User: What surface does this 94-residue minibinder cover on the biotin carboxyl carrier protein subunit of acetyl-CoA carboxylase, from a Deltaproteobacteria bacterium?

Target: MGADRHAWRGRNQAQRDRRRAADGRRRLSIEVEAQITGKVWKIETSPGDAVEEDDVLLIIESMKMEIPVEAPEAGRVSELRVAEGQSVEEGDVLVVLET

Starting binder: MEEYFRRAIRAIESAKGLSEREKELLIRYLRFLREEIAEYGVDEEFREDVAGFLRSIARSLRAAGGDAKEARRLYRRIMILIAKLLALIEEASQ

Folding the sequences together gives this model.
């Protein structure tokens, strides 16, 4: 009765490895937030654009200063959640990137 | 207070990891902050906060030692902090 309790360890491992490979290709969504309250002065990107780390996505005007909002890493712009002239508060999501 | 501004401006002028435009903008905005403090007045606690900020500029730029990536990160952070200090002055002046 118990002789066929051989571990299906190999089968389970292969399934986990395949799932991990699929998960490893899953895109990550990055929400780029305003780091200061202000107004969107200029948007430098459009949905679908590929960006590299440190590329300027948009510029916030605050206290008469033009403050660039930059990509934290390479990715593609999936959404712009703001428009030029829009007031934003610190913490507001401005751009969604997919990596 | 004047000494702290002067030292911060000299550190920015000497920073090897900042472009000339970045230096110009930072210095312009620091001078604007100095003018706003003089125009509207601030209490001693705020003056101490500004002094601490100005000392941190010089210290951080020296520590970056010309590393362009670190200098760019500092540039952005300094800009944000100047804007936040200006916002506090505006809020207090109401």
């Amino acid at each position: 009765m118990g002789a066929d309790r051989h571990a299906w360890r190999g089968r389970n491992q292969a399934q986990r490895d395949r799932r991990r490979a699929a998960d490893g290709r899953r895109r990550l969504s990055i929400e780029v937030e305003a780091q200061i309250t202000g107004k969107v002065w200029k948007i430098e990107t459009s949905p679908g654009d590929a960006v590299e780390e440190d590329d300027v996505l948009l510029i916030i005007e605050s206290m008469k200063m033009e403050i660039p909002v930059e990509a934290p890493e390479a990715g593609r712009v999936s959404e712009l959640r703001v428009a030029e002239g829009q007031s934003v508060e610190e913490g507001d999501v401005l751009v969604v990137l997919e990596t | 207070m004047e000494e702290y501004f002067r030292r911060a401006i000299r550190a920015i002028e000497s920073a090897k990891g900042l472009s000339e435009r970045e230096k110009e903008l930072l210095i312009r905005y620091l001078r604007f902050l100095r003018e706003e403090i003089a125009e509207y007045g601030v209490d001693e606690e705020f003056r101490e906060d500004v002094a601490g900020f100005l000392r941190s500029i010089a210290r951080s730029l020296r520590a970056a030692g010309g590393d362009a990536k670190e200098a760019r990160r500092l540039y952005r952070r300094i800009m944000i902090l100047i804007a936040k200090l200006l916002a506090l002055i505006e809020e207090a002046s109401q």

Model: It covers strands and loops bearing hydrophobic target residues, Ile36, Met63, Met65 and Ile67, and acidic ones, Glu53, Glu70 and Glu90. The binder meets them with its fourth helix and with Tyr29 from its second. All structures and outcomes here are a model's predictions, plausible but untested by experiment.

User: In the binder, Tyr29 rests on target Met65, Ala87 on target Met63, and Arg47 has no steady contact. What do Tyr29→Met, Arg47→His and Ala87→Met do?

Model: Predicted affinity falls. Met29 keeps the contact with Met65, and Met87 reaches target Ile36, Thr37 and Met63, but binder Glu90 leaves Met63. No single mutation can be blamed.

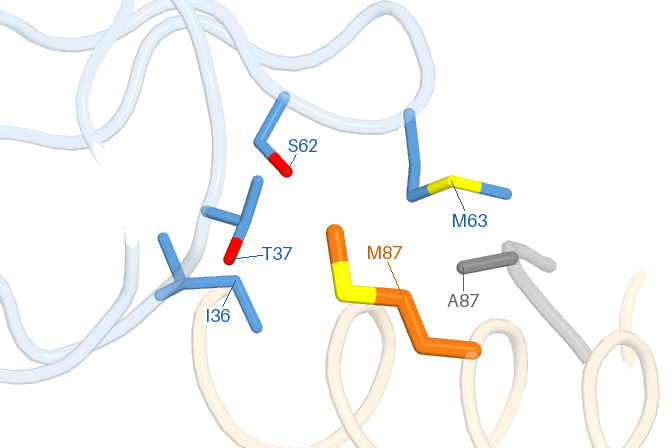
Ala87→Met near target Ile36, Thr37 and Met63, with the old side chain gray, the new one orange and target residues blue. These views use one predicted model apiece and draw its polar contacts as dashes; the description keeps to bonds found in a majority of the models.

User: What about Tyr29→Phe, Arg72→Met, Arg76→Ser and Met79→Lys? Tyr29 and Met79 lie against target Met65, Arg72 forms a salt bridge with target Glu70, and Arg76 grazes that area.

Model: This variant is predicted to bind worse. The binder shifts, Phe29 loses steady contact, and its salt bridges to Glu70 and Glu53 disappear. New hydrogen bonds, from Ser76 to Glu70 and Lys79 to the target's Glu66 backbone, apparently cannot compensate.

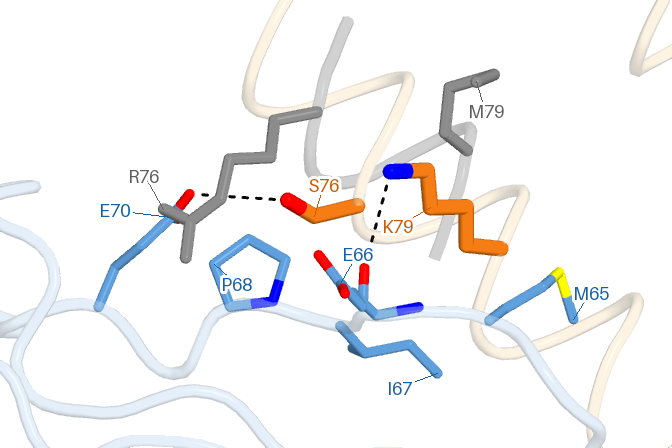
Met79→Lys and Arg76→Ser near target Met65, Glu66 and Glu70, with the old binder laid onto the new pose.

User: Ile82 touches target Met65, Leu86 and Ala87 touch target Met63, and Lys84 meets target Ile36 and Glu90. How do Ile82→Leu, Lys84→Asp, Leu86→Phe and Ala87→Leu fare?

Model: They bring a large predicted loss, with no reliable placement on the target. Asp84 would face the target's Glu90 with a like charge, and the bulkier residues might crowd Met63.

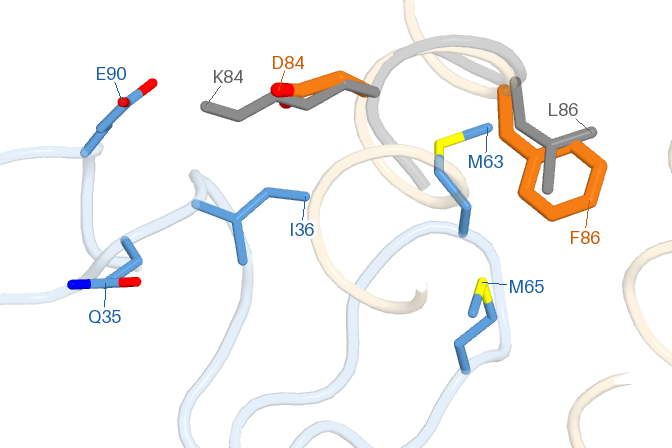
Lys84→Asp and Leu86→Phe near target Ile36, Met63 and Glu90, with the variant laid onto the earlier pose.

User: And Ile82→Leu, Lys84→Leu and Leu86→Glu, at three of those same contacts?

Model: Predicted binding is greatly reduced, and the model finds no convincing pose. Leucine cannot form a salt bridge with target Glu90, and a charged Glu86 probably suits the greasy target Met63 poorly.

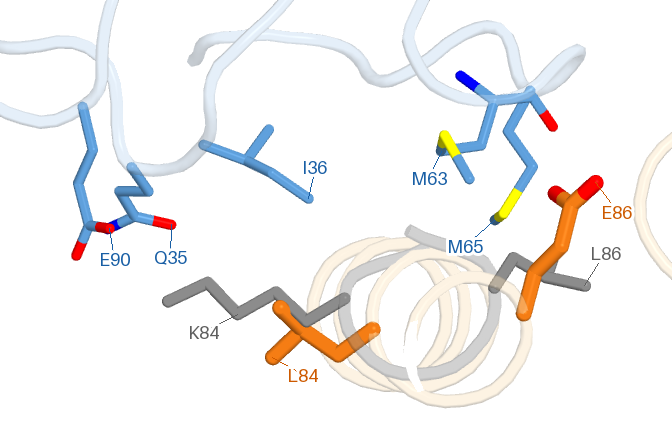
Lys84→Leu and Leu86→Glu near target Ile36, Met63 and Glu90.

User: What does Arg72→Glu do alone, replacing the salt-bridge partner of target Glu70?

Model: Predicted affinity is lower. The pose shifts, and Glu72 sits near Glu70. Trading attraction for repulsion is the likely cause.

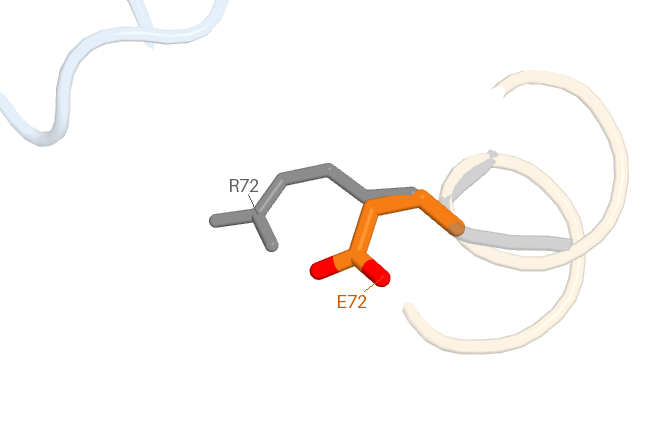
Arg72→Glu, with the old binder laid onto the new pose and no target residue near enough to draw.

User: How about Tyr29→Lys alone, where the ring lies on target Met65?

Model: The result is a predicted loss. Lys29 still touches Met65, and binder Arg73 even gains a salt bridge with target Asp54. A flexible, charged chain may cover the methionine less well than tyrosine does.

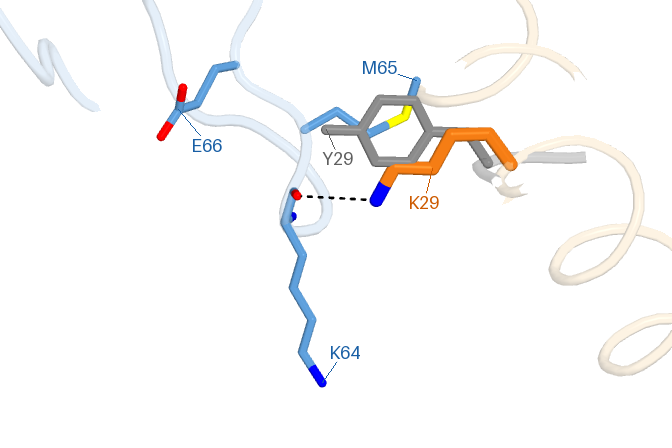
Tyr29→Lys near target Lys64, Met65 and Glu66.

User: Lys69 and Arg72 pair with target Glu53 and Glu70, Arg76 brushes target Pro68, and Ala83 brushes target Ile36 and its neighbours. What follows from Lys69→Asn, Arg72→Tyr, Arg76→Leu and Ala83→Tyr?

Model: Predicted affinity falls steeply, leaving the binder's position uncertain. Three positive charges vanish beside an acidic patch, and tyrosine may be too large for position 83.

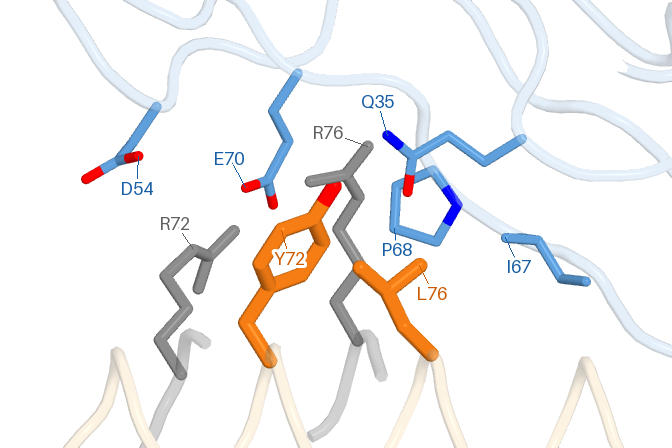
Arg72→Tyr and Arg76→Leu near target Asp54, Pro68 and Glu70, with the variant laid onto the earlier pose.

User: What of Tyr29→Leu, Ile80→Asn and Ala87→Val? The old residues touch target Met65, Gln35 with Ile67, and Met63, respectively.

Model: The variant is predicted to bind much worse, without a dependable pose. Polar Asn80 may be a poor partner for Ile67, though the other mutations could matter as much.

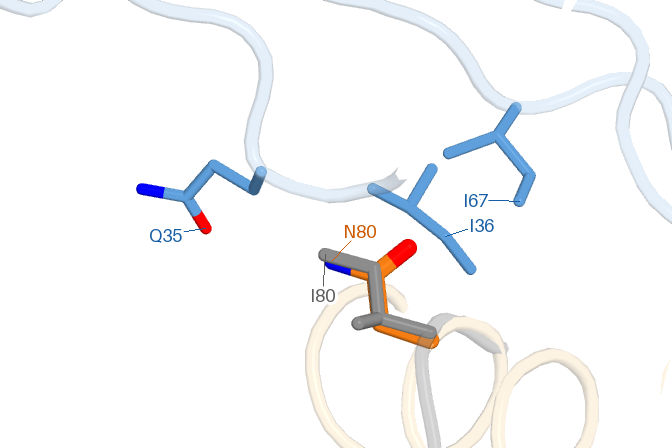
Ile80→Asn near target Gln35, Ile36 and Ile67, with the variant laid onto the earlier pose.

User: Binder Leu86 and Glu90 lean on target Met63, Phe32 grazes it, and Tyr29 covers target Met65. What happens with Tyr29→Gly, Phe32→Ile, Leu86→Val and Glu90→Thr?

Model: Predicted binding is reduced. Val86 retains Met63 and Ile32 skims it, but Gly29 hardly reaches Met65 and Thr90 has no steady contact. The smaller residues probably leave both methionines less covered.

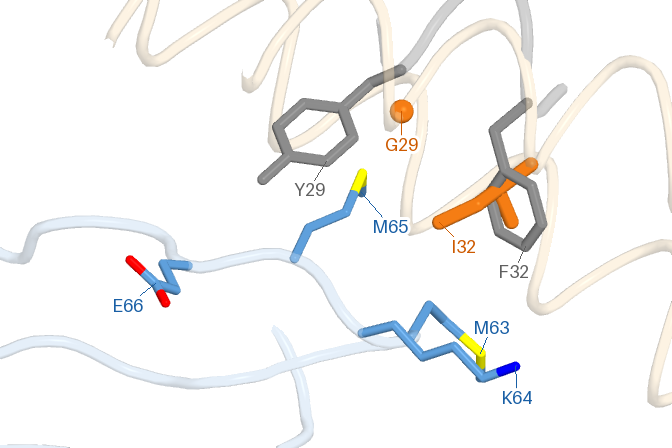
Tyr29→Gly and Phe32→Ile near target Met63, Lys64 and Met65.

User: Binder Ile9 and Phe46 make no steady contact, while Ala87 touches target Met63. What do Ile9→Val, Phe46→Val and Ala87→Met give?

Model: A predicted gain, making this the running best in place of the starting design. Met87 spans target Ile36, Thr37 and Met63, plausibly burying more surface, while the valines stay off the interface. Met87 made the same contacts in an earlier, losing variant, so the accompanying mutations seem to matter.

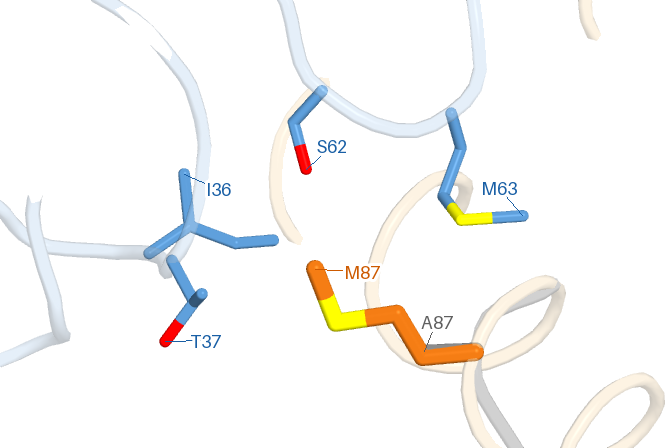
Ala87→Met near target Ile36, Thr37 and Met63, with the old binder laid onto the new pose.

User: On that design, what about Ile57→Val, Lys69→Glu, Tyr75→Asp and Glu90→Gln? Lys69 pairs with target Glu53, binder Glu90 touches target Met63, and the others have no steady contact.

Model: Predicted affinity rises, and all four enter the running best. Glu69 loses the salt bridge, while Gln90 stays on Met63. Binder Arg72 gains packing and a salt bridge with target Asp54, and binder Arg76 settles on target Pro68. These contacts may outweigh the loss, but no one mutation earns the credit.

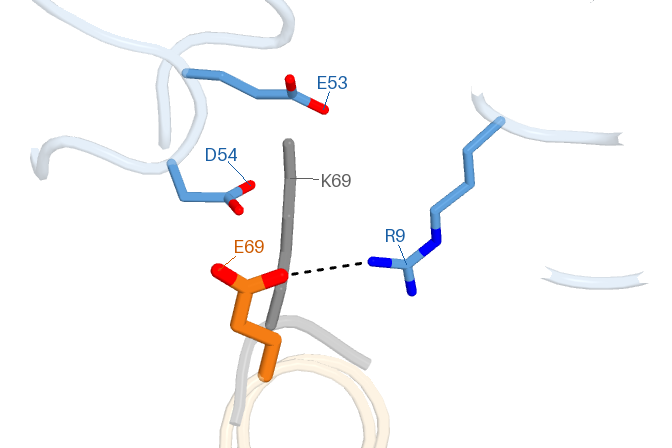
Lys69→Glu near target Arg9, Glu53 and Asp54.

User: Glu69 now has no steady partner on the target. What does Glu69→Lys do?

Model: Predicted binding is improved, so this becomes the running best. Lys69 regains the salt bridge with target Glu53, and binder Arg72 swaps its packing and salt bridge with target Asp54 for a hydrogen bond to that residue's backbone. A positive charge seems to suit this spot, suggesting that the previous gain came despite Lys69→Glu.

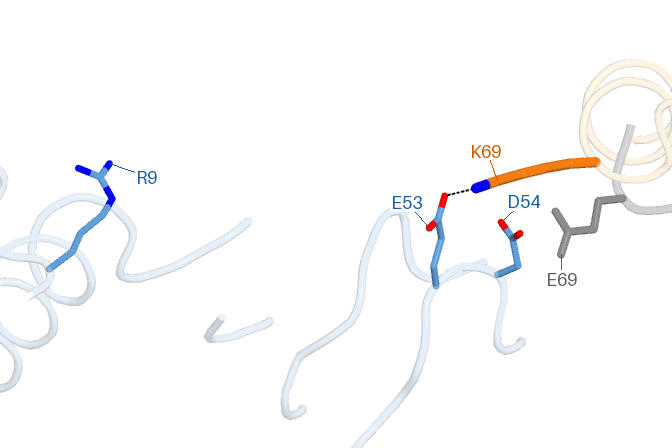
Glu69→Lys near target Arg9, Glu53 and Asp54.

User: How do Lys69→Ala, Lys84→Met and Leu86→Glu compare? The lysines pair with target Glu53 and Glu90, and Leu86 rests on target Met63.

Model: Predicted affinity is far lower, and no trustworthy pose emerges. Removing two salt bridges while placing a charge beside Met63 is a plausible explanation.

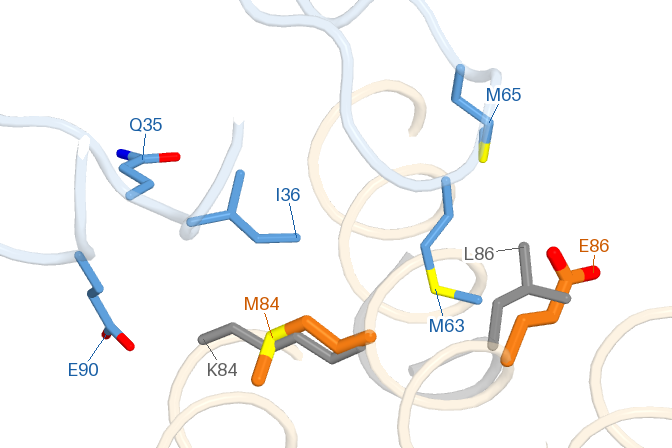
Lys84→Met and Leu86→Glu near target Ile36, Met63 and Glu90.

User: Arg72 and Arg76 now both pair with target Glu70, Ala83 sits against target Ile36, and Phe32 skims target Met63 and Lys64. What about Phe32→Ile, Arg72→Lys, Arg76→Ala and Ala83→Asp?

Model: There is a large predicted loss, and the model cannot place the binder with confidence. Asp83 would push a charge into hydrophobic surroundings, and Ala76 cannot pair with Glu70; either could contribute.

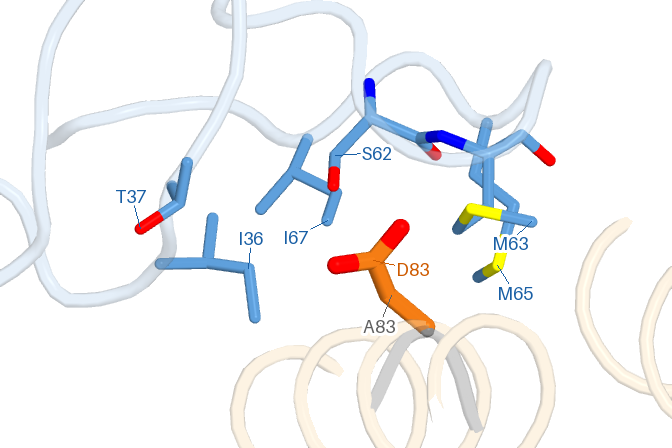
Ala83→Asp near target Ile36, Met63 and Ile67, with the variant laid onto the earlier pose.

User: And Tyr29→Glu, Phe32→Tyr, Arg76→Asp and Met79→Ala? Tyr29 touches target Met65 and hydrogen-bonds to the target's Glu66 backbone, Met79 covers target Met65, Ile67 and Pro68, and Phe32 and Arg76 sit as before.

Model: Predicted binding is sharply reduced, with no clear arrangement of the pair. Asp76 would probably repel target Glu70, while Glu29 and Ala79 would strip hydrophobic cover from Met65.

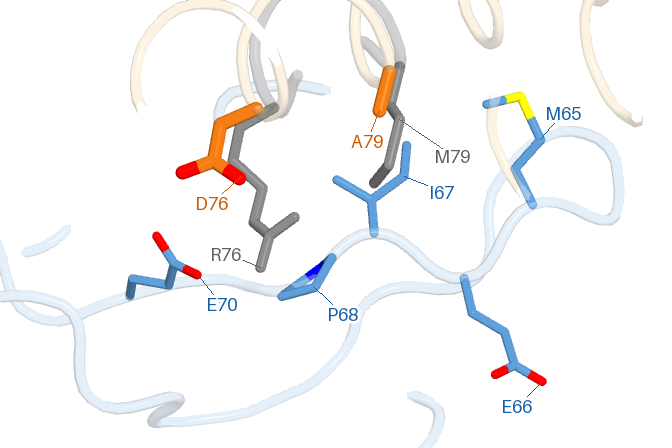
Arg76→Asp and Met79→Ala near target Met65, Pro68 and Glu70, with the variant laid onto the earlier pose.

User: What comes of Phe32→Gln, Arg72→Tyr, Ile80→Met and Leu86→Val? Leu86 touches target Met63, Phe32 grazes it, Arg72 holds target Asp54 and Glu70, and Ile80 meets target Gln35.

Model: This variant is predicted to bind far worse, and its pose is unresolved. Losing Arg72's charge may contribute, and polar Gln32 could unsettle the binder's own packing, but neither is isolated.

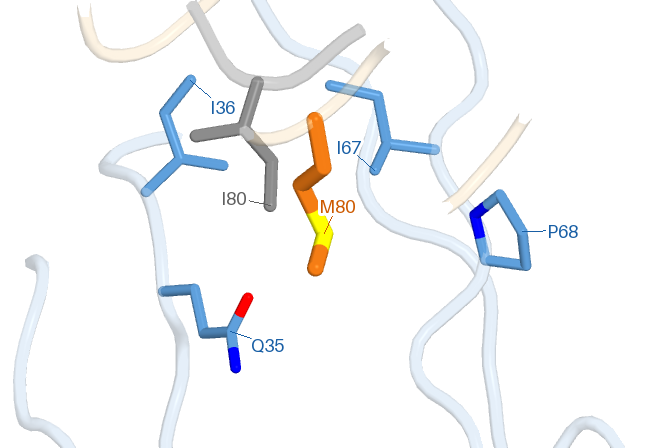
Ile80→Met near target Gln35, Ile36 and Ile67.

User: Which design is best overall?

Model: The one obtained with Glu69→Lys. Relative to the start, it carries Ile9→Val, Phe46→Val, Ile57→Val, Tyr75→Asp, Ala87→Met and Glu90→Gln. Its predicted affinity is much higher, and its interface is modelled with confidence.

Final binder: MEEYFRRAVRAIESAKGLSEREKELLIRYLRFLREEIAEYGVDEEVREDVAGFLRSVARSLRAAGGDAKEARRLDRRIMILIAKLLMLIQEASQ

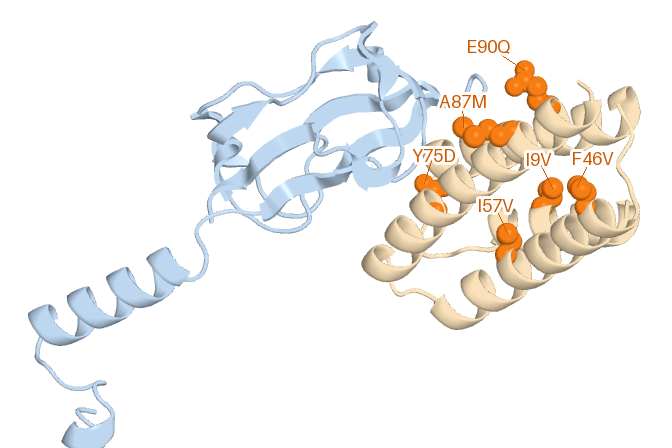
The whole final complex, with the target pale blue, the binder pale orange and side chains that differ from the start as orange spheres.

User: So what does this target want from a binder?

Model: The predictions favor hydrophobic cover flanked by positive charge. Binder Tyr29, Met79 and Ile82 cover target Met65, while Leu86, Met87 and neutral Gln90 surround target Met63. The long Met87 and small Ala83 meet target Ile36, and Ile80 rests on target Gln35.

Around these, binder Lys69 and Arg73 pair with target Glu53, Arg72 and Arg76 with target Glu70, and Lys84 with target Glu90.

Single mutations argue against acids at binder positions 69 and 72 and against lysine at 29. More tentatively, since the evidence comes from combined mutations, the predictions favor keeping acids away from 76, 83, 84 and 86, and avoiding smaller side chains over the target's two methionines.